# Substitutions in a minibinder against a CheY-like response regulator receiver domain

The target was a bacterial response regulator receiver domain protein (CheY-like).

Target sequence: MSAAPKILVVDDDATHLLLTRELLEAEGYEVQVHQSAFGATERIIQHAPDLVLMDVNMPALSGEGLVGVLRRREWTRDVRVLLHSSNDEHALRASAERLGIDGYVPKGDPALLRRRVAEALRGRPPGGPAARRDAGRGR

Starting binder sequence: NRALRRAADAIKAWAAEVIGRGGTEIEIIELIDMAELELGKVQAEFGRRPSQDLRNIIRELEELIAKLKRVRDEIRQ

Computed backbone of the complex, before any changes:
């Protein structure tokens, strides 16, 4: 038995935060919301989420920019992240690969959101392929 | 340039708010990281297409980073 997975949703749109929280809570997740790119680091440290679902199109600082911030510090560097955006799916996939994050989910598709979140949470333990590549040790 | 100016201005505005209310060390560190990453973006664009606006943004971000680091150090004391 395990505690419900914890998800932090970061999006500057309050309506979207509430809708996303409701969808994910219905799946049994423990969900917190944060309505800004700013201050997200402290929320991640305090909440210790298993996954961050992050809007790309935040007006002041993009979700991709925030991922860059999270990856600079050891205490947030390994947190699992899915991008959540209305952007073109191919662009989102390329961004996720470039940023070394666990994927993306387009907005407006609740079934896909449920599936992609479940897939990300079933992913590798902390220290997965990225850490394995680093630990590949120049052997 | 308009996106780079907008991002720099947003970071500066949030920094002023955090400093003004006596924000946490973590908030200051996040702002330092944001400002340094944005500075790198602006410097890369300046190298590609120099402009006075980009030079001004670089100076503004450098000054902000120095200020944020002083505030961080004061919090740690």
């Amino acid at each position: 038995m395990s505690a419900a997975p914890k998800i932090l949703v970061v999006d500057d749109d309050a309506t979207h935060l509430l809708l996303t929280r409701e969808l994910l809570e219905a799946e049994g997740y423990e969900v917190q919301v944060h309505q800004s790119a700013f201050g997200a680091t402290e929320r991640i440290i305090q909440h210790a989420p298993d996954l961050v679902l992050m809007d790309v199109n935040m007006p002041a600082l993009s979700g991709e920019g925030l991922v860059g911030v999270l990856r600079r510090r050891e205490w947030t560097r390994d947190v699992r992240v899915l991008l959540h955006s209305s952007n073109d799916e191919h662009a989102l996939r390329a961004s996720a690969e470039r940023l070394g994050i666990d994927g993306y989910v387009p907005k407006g598709d609740p079934a896909l959101l449920r599936r992609r979140v479940a897939e990300a949470l079933r992913g590798r333990p902390p220290g997965g392929p990225a850490a394995r590549r680093d630990a590949g040790r120049g052997r | 340039n308009r996106a780079l100016r907008r991002a720099a201005d947003a970071i500066k505005a949030w920094a002023a708010e955090v400093i003004g209310r006596g924000g946490t060390e973590i908030e200051i560190i996040e702002l330092i990281d944001m400002a340094e990453l944005e500075l790198g973006k602006v410097q890369a664009e300046f190298g590609r297409r120099p402009s006075q606006d980009l030079r001004n943004i670089i100076r503004e971000l450098e000054e902000l980073i120095a200020k944020l680091k002083r505030v961080r150090d004061e919090i740690r004391q």

All structures and binding effects described here were computational predictions, not measurements.

## I11→F/I29→V/M34→N

The design I11→F/I29→V/M34→N came out far behind the starting binder in the prediction. In that parent, helix 1 residue I11 lay against target F38, while in helix 2, I29 met target R73 and W75, and M34 met target F38, L61 and V69. The new design could not be placed reliably on the target. A polar asparagine may have suited the hydrophobic patch poorly, but its effect was not separable from the others.

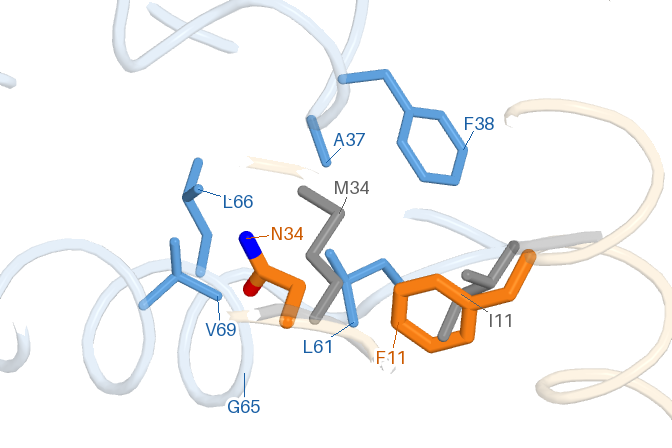
M34→N and I11→F laid onto the parent's pose near target F38, L61 and V69, with old side chains gray, new ones orange and target residues blue. Only one of the repeated predictions is pictured each time, with dashes for its possible hydrogen bonds; the text goes by what most predictions agree on, which may be fewer bonds.

## M34→W/R49→G

M34→W/R49→G was expected to neither help nor hurt, and the parent was retained. The tryptophan kept methionine's partners and extended to target A37, G65 and L66, while binder I11 gained target L61. However, binder T24 and D33 lost hydrogen bonds to target E42 and R72, and binder A10 left target A60, possibly offsetting the gains. Loop position 49 had no persistent target contact with either residue.

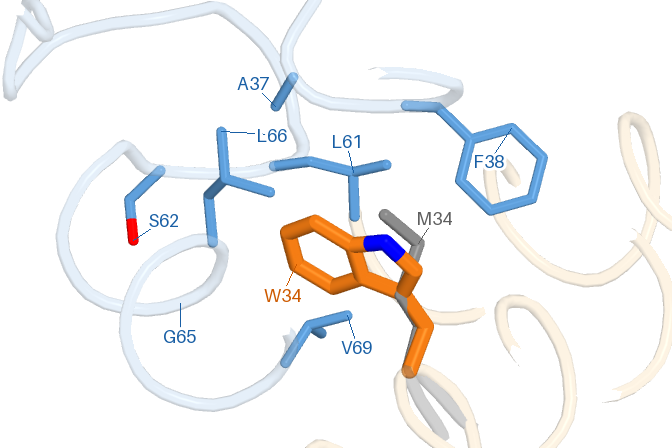
M34→W beside target A37, F38, L61, G65, L66 and V69.

## A7→S/M34→W

With A7→S/M34→W, the prediction came out level with the parent, and neither substitution was kept. In helix 1, A7 had only grazed target A60, whereas the serine hydroxyl formed a hydrogen bond to its backbone. W34 made the same broad contact as before, and the binder again lost the A10 contact and the D33 backbone hydrogen bond. An added hydrogen bond need not bring a net gain, since its partners must first give up water.

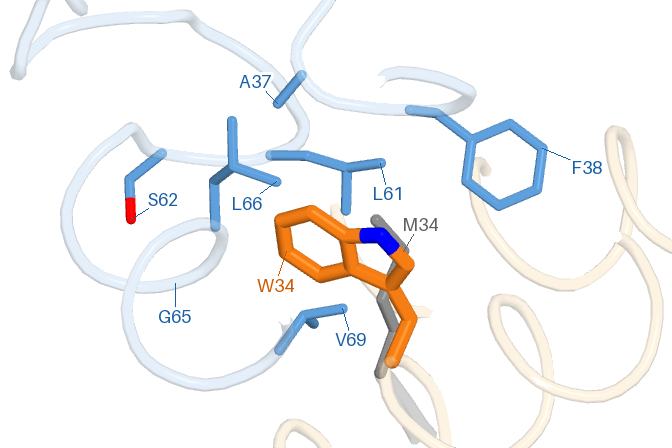
M34→W in the A7→S design, with target F38, L61, L66 and V69.

## M34→W/E45→K

M34→W/E45→K came out ahead in the prediction and became the parent. W34 again spread its large ring system across the target patch around L61, L66 and V69. Binder E30 and L31 gained contact with target F38, and I11 with target L61, although binder T24 lost its hydrogen bond and E30 lost one to the backbone of target A40. Position 45, in helix 2, made no steady target contact before or after. Because the other tryptophan designs had been neutral, the gain could not be assigned to W34 alone; the charge reversal may have contributed indirectly.

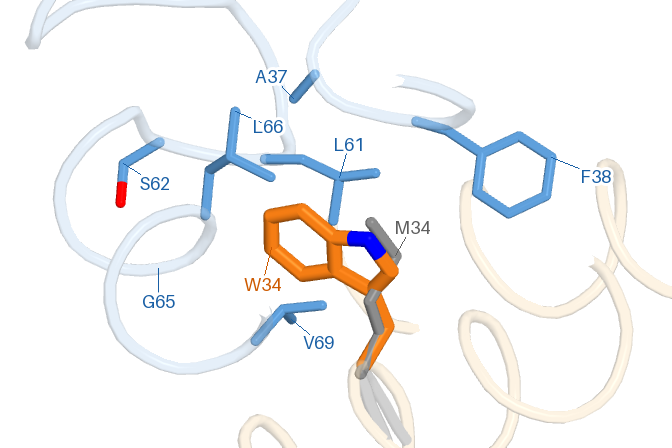
M34→W in the E45→K design, with target A37, F38, L61 and V69.

## E30→L/L31→T/E36→M

E30→L/L31→T/E36→M, all in helix 2, was expected to hurt severely and was discarded. In the parent, E30 lay along target F38, G39 and T41 and hydrogen-bonded to the G39 backbone, L31 touched target F38, and E36 formed a salt bridge with target R72. No dependable binding arrangement emerged for the new design. Leucine and methionine could not reproduce the polar interactions, a plausible but unisolated cause.

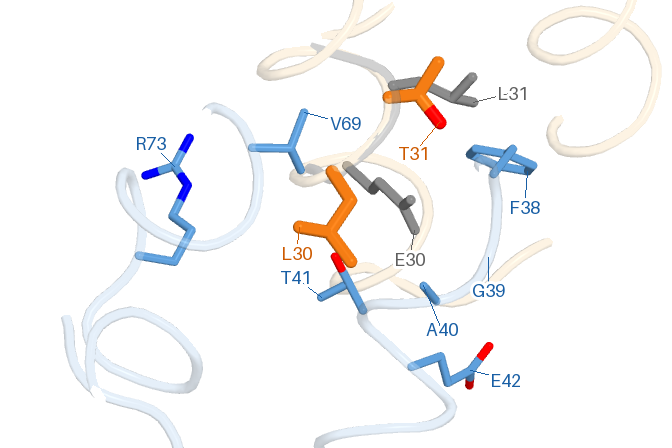
E30→L and L31→T laid onto the parent's pose near target F38, G39 and T41.

## I11→T/W14→M/E27→F

The design I11→T/W14→M/E27→F fell behind in the prediction and was not kept. In helix 1, threonine only brushed target F38 and L61, where isoleucine had rested against L61, and M14 preserved the contact with target F38. In helix 2, F27 replaced a negative charge near target E42 with a ring against target F38 and G39. Binder T24 regained its hydrogen bond, but binder D33 and L37 lost target V69, and L37 also lost G68. Weaker hydrophobic packing may have outweighed the relief of charge repulsion.

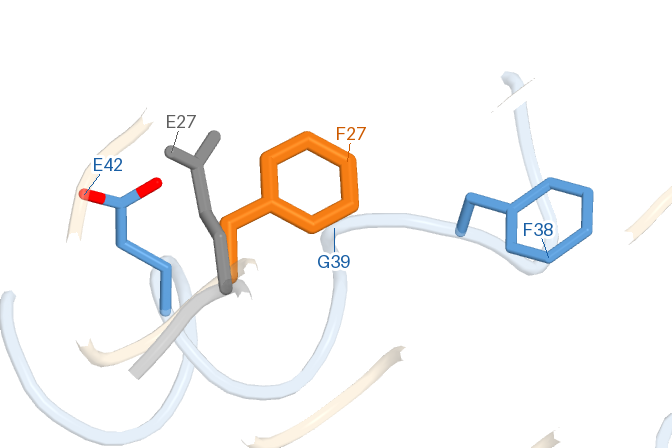
E27→F beside target F38, G39 and E42.

## I26→A/E30→R/D33→A

For I26→A/E30→R/D33→A, the prediction came out far behind, and the parent stood. These helix 2 substitutions shortened I26, which had contacted target E42 and I45, reversed the charge of E30 beside target G39, and removed the D33 carboxylate that paired with target R72 and R73. The resulting complex was too uncertain to interpret. Replacing acidic groups near those arginines was probably unfavorable, though any of the substitutions could have contributed.

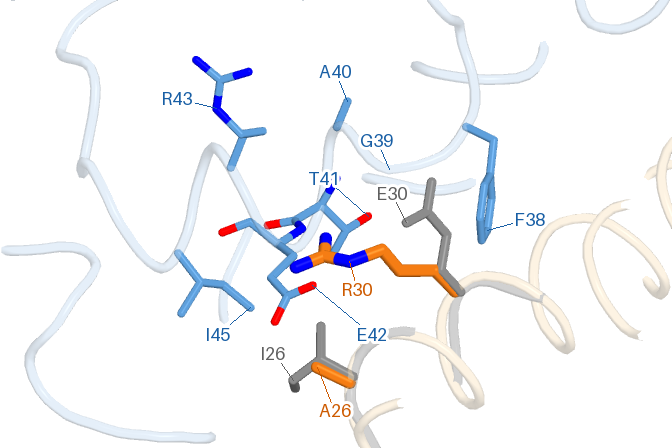
E30→R and I26→A laid onto the parent's pose near target G39, T41, E42 and I45.

## W14→L

W14→L was expected to help and was carried into the parent. Both side chains reached from helix 1 to target F38, and after the substitution binder E27 also contacted that ring. The smaller leucine may have let the binder's helices settle more closely around F38 while preserving a hydrophobic partner for it. As a lone substitution, it accounted for the predicted gain.

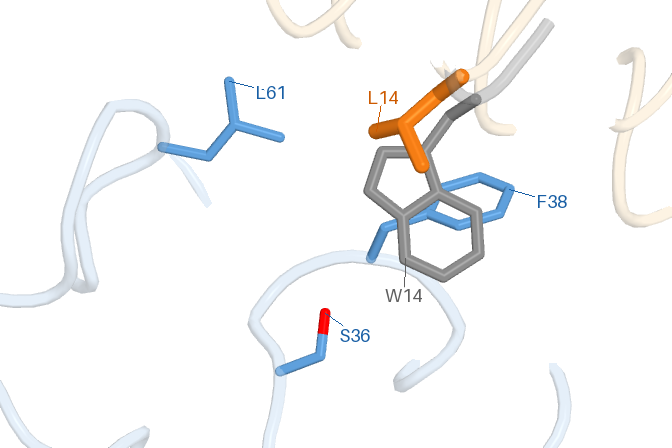
W14→L with target S36, F38 and L61.

## L14→Y/W34→F/L37→I

L14→Y/W34→F/L37→I came out behind in the prediction, so the parent was unchanged. Y14 still met target F38. F34 touched target F38 and retained most of tryptophan's partners, but not G65, and in helix 2, I37 contacted target G68, V69 and R72 in place of G65. Binder A10 and I11 gained target F38 as binder V18 and E27 lost it. A bulky ring at position 14 may have disturbed the fit around F38, but this design did not isolate that effect.

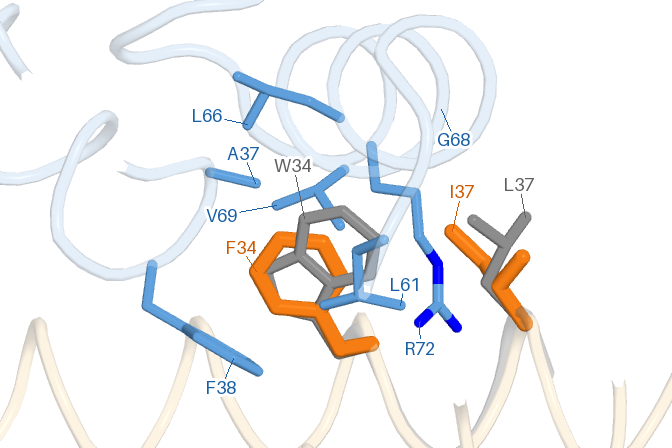
W34→F and L37→I with target F38, L61, G68, V69 and R72.

## L4→M

L4→M left the predicted binding essentially unchanged and was not adopted here. Neither residue at this early helix 1 position maintained contact with the target, consistent with a conservative exchange outside the interface.

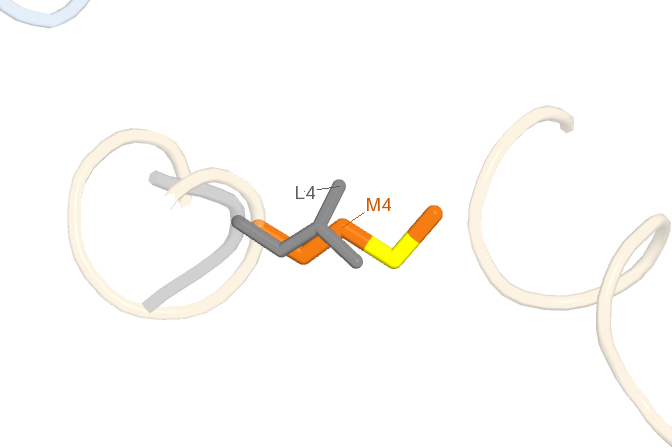
L4→M, with no target residue close enough to be drawn.

## R55→K

R55→K was likewise expected to make little difference, and the parent kept its arginine. The substitution preserved a positive charge in helix 3, at a position where neither side chain steadily engaged the target.

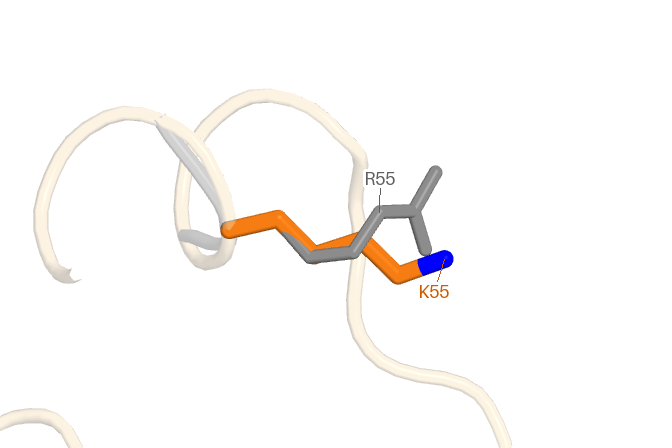
R55→K, with no target residue near enough to be shown.

## I29→Q/E30→R

The pair I29→Q/E30→R was expected to hurt greatly and was dropped. Binder I29 had leaned against target R73, and E30 had hydrogen-bonded to the backbone of target G39; the new design had no trustworthy docked position. An arginine side chain cannot accept a hydrogen bond from a backbone amide as glutamate can. That could explain why both R30 designs fared badly, although each carried other substitutions.

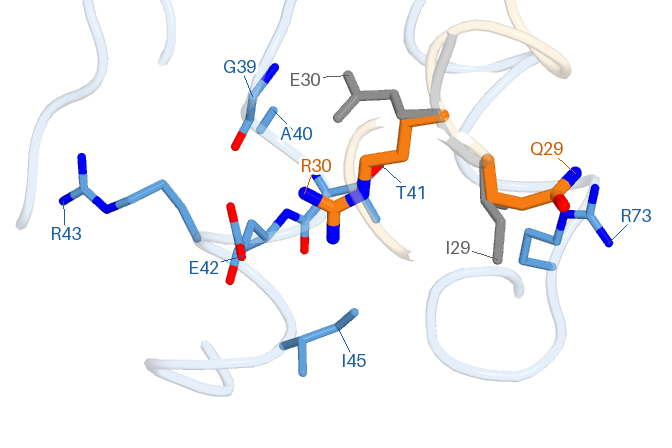
E30→R and I29→Q laid onto the parent's pose near target G39, T41 and R73.

## R6→Q/E27→T/E36→M

In the prediction, R6→Q/E27→T/E36→M came out behind the parent and was set aside. Position 6, in helix 1, only grazed target A60 with either residue. T27 removed the like charge near target E42 but largely gave up contact with target F38. M36 still lay against target R72 but could not form a salt bridge. Either loss might have contributed, and removing the acid at position 27 again failed to yield a net gain.

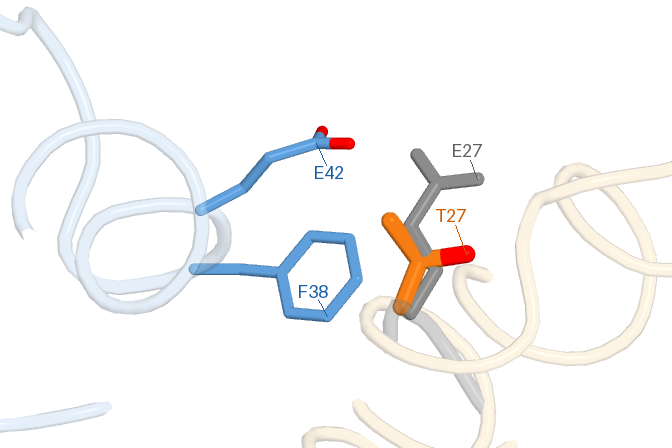
E27→T with target F38 and E42.

## I11→L/E30→W/W34→M

I11→L/E30→W/W34→M finished far behind in the prediction and was not carried forward. It altered binder I11, which had met target L61, replaced the hydrogen-bonding E30 with a bulky ring, and shrank the side chain covering target L61, L66 and V69. Its placement on the target was unresolved. Methionine at position 34 had been compatible with the starting complex, which cast more suspicion on W30 without establishing it as the cause.

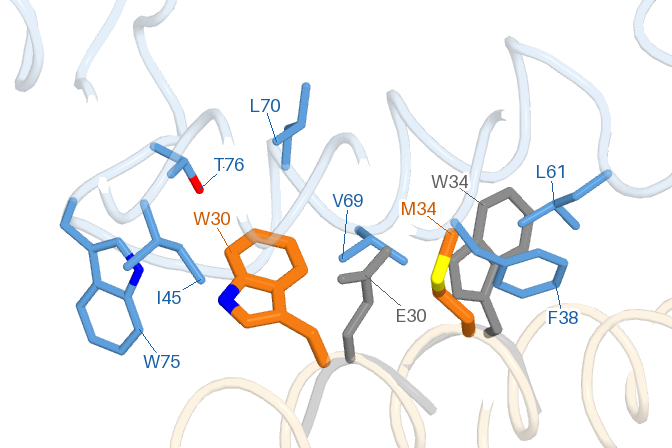
E30→W and W34→M laid onto the parent's pose near target F38, L61, V69 and W75.

## A10→I

The single substitution A10→I was expected to hurt, and alanine was retained. From helix 1, A10 had contacted target L61, whereas isoleucine reached both A60 and L61. The added contact did not explain the result. The β-branched side chain may have crowded this target loop or suited the binder helix less well than alanine.

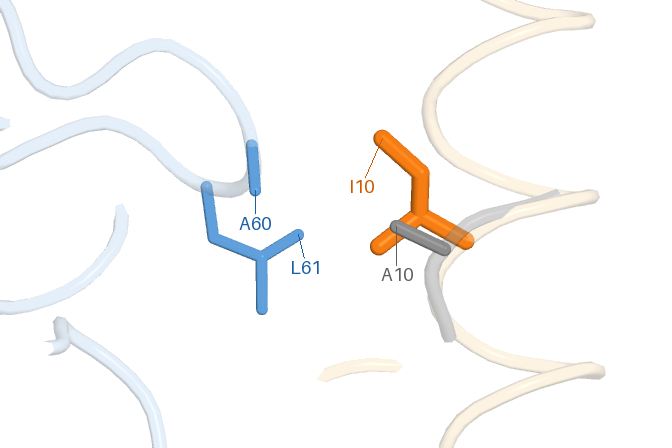
A10→I against target A60 and L61.

## L31→I/L37→Q

With L31→I/L37→Q, the design came out far behind in the prediction, and the parent remained. I31 preserved the contact with target F38. Q37 hydrogen-bonded to the backbone of target G65, which leucine had simply touched, and reached target G68. Binder E30 gained a hydrogen bond to the target T41 backbone and W34 gained target A60, but binder I11, I29 and W34 lost target L61, R73 and A37, respectively. The pattern suggested a shifted interface in which new hydrogen bonds did not repay lost packing; either substitution could have caused it.

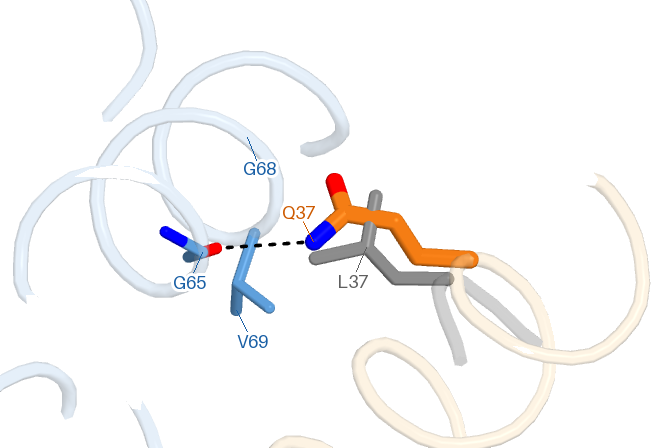
L37→Q beside target G65, G68 and V69.

## I26→F

I26→F was expected to hurt binding and was not retained. Phenylalanine kept the contacts with target E42 and I45 and added T41. Further along helix 2, however, binder I29 lost target R73 and D33 lost target V69, while binder E27 was no longer close to target E42. The larger ring may have propped this end of the helix away from the target.

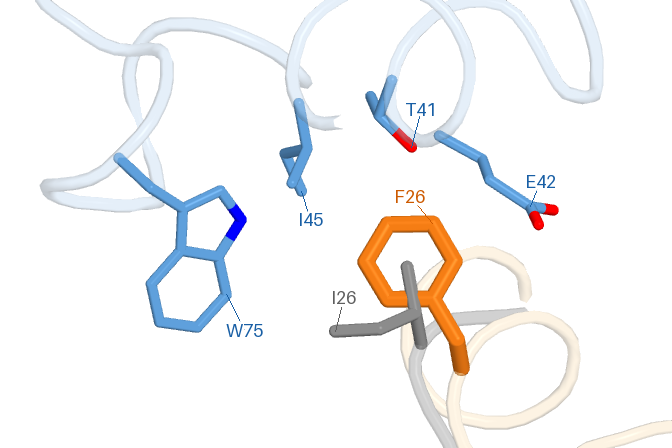
I26→F with target T41, E42, I45 and W75.

## L4→M/L37→V/A44→K

L4→M/L37→V/A44→K came out ahead in the prediction and replaced the parent. V37 lay against target G68 and V69 instead of G65, and binder E36 lost its salt bridge with target R72. Neither position 4 nor helix 2 position 44 had a lasting target contact before or after. A compact valine may have suited the helix surface left exposed by the target's glycines. L4→M had been neutral alone, but the contributions of V37 and K44 were not separated.

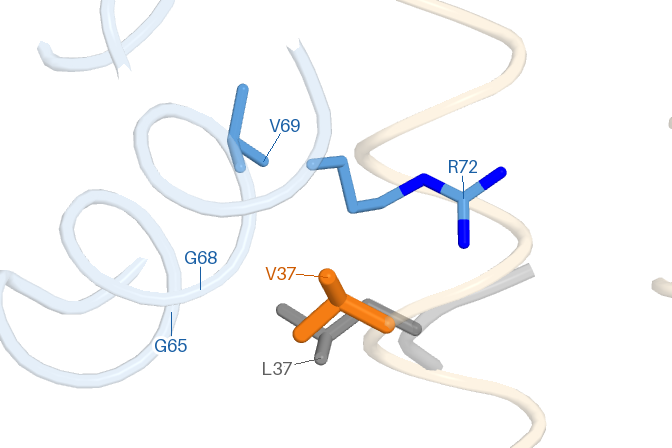
L37→V with target G65, G68, V69 and R72.

## W34→L

On its own, W34→L was expected to hurt substantially, so tryptophan stayed. Leucine retained target L61 and V69 but no longer reached A37, G65 or L66. Binder I26 and I29 also lost target I45 and R73, binder A10 moved from target L61 to A60, and binder E30 gained a hydrogen bond to target T41. Leucine apparently filled too little of the patch to hold the surrounding contacts in place.

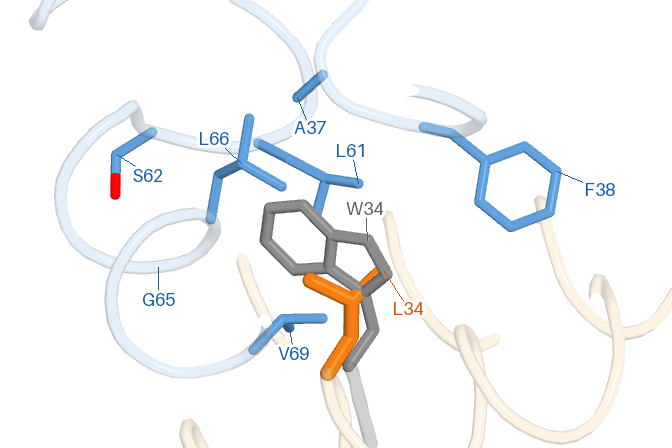
W34→L with target A37, L61, G65, L66 and V69.

## Final design

The best design overall carried L4→M/W14→L/M34→W/L37→V/A44→K/E45→K. It came out far ahead of the starting binder in the prediction, with a confidently modelled interface.

Final binder sequence: NRAMRRAADAIKALAAEVIGRGGTEIEIIELIDWAEVELGKVQKKFGRRPSQDLRNIIRELEELIAKLKRVRDEIRQ

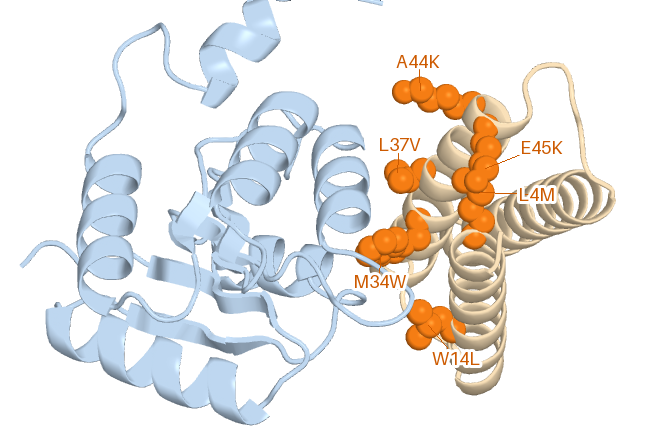
The whole final complex, with the target pale blue, the binder pale orange and side chains that differ from the start as orange spheres.

## What the predictions favored

The predictions favored an interface carried mainly by binder helix 2, with support from helix 1. Position 34 needed broad hydrophobic coverage of target A37, L61, G65, L66 and V69, which tryptophan supplied and leucine did not. Target F38 was surrounded by binder L14, V18, E27, E30 and L31, with leucine preferred to tryptophan at position 14. Binder A10 and I11 met target L61, I26 met target E42 and I45, and V37 offered a compact nonpolar side chain to target G68 and V69.

The favored polar features were glutamate at binder position 30, hydrogen-bonded to the target G39 backbone, and aspartate at position 33, paired with target R72 and R73, beside which binder I29 also lay. Every design that replaced E30, D33 or I29 fell far behind in the prediction, though always with accompanying substitutions. The salt bridge from binder E36 appeared dispensable, and the lysines at positions 44 and 45 accompanied predicted gains without steady target contact.

The predictions argued against isoleucine at position 10, phenylalanine at 26 and leucine at 34, each tested alone. Less directly, they discouraged polar residues at positions 11, 34 and 37, and extra contacts or hydrogen bonds gained at the expense of packing elsewhere.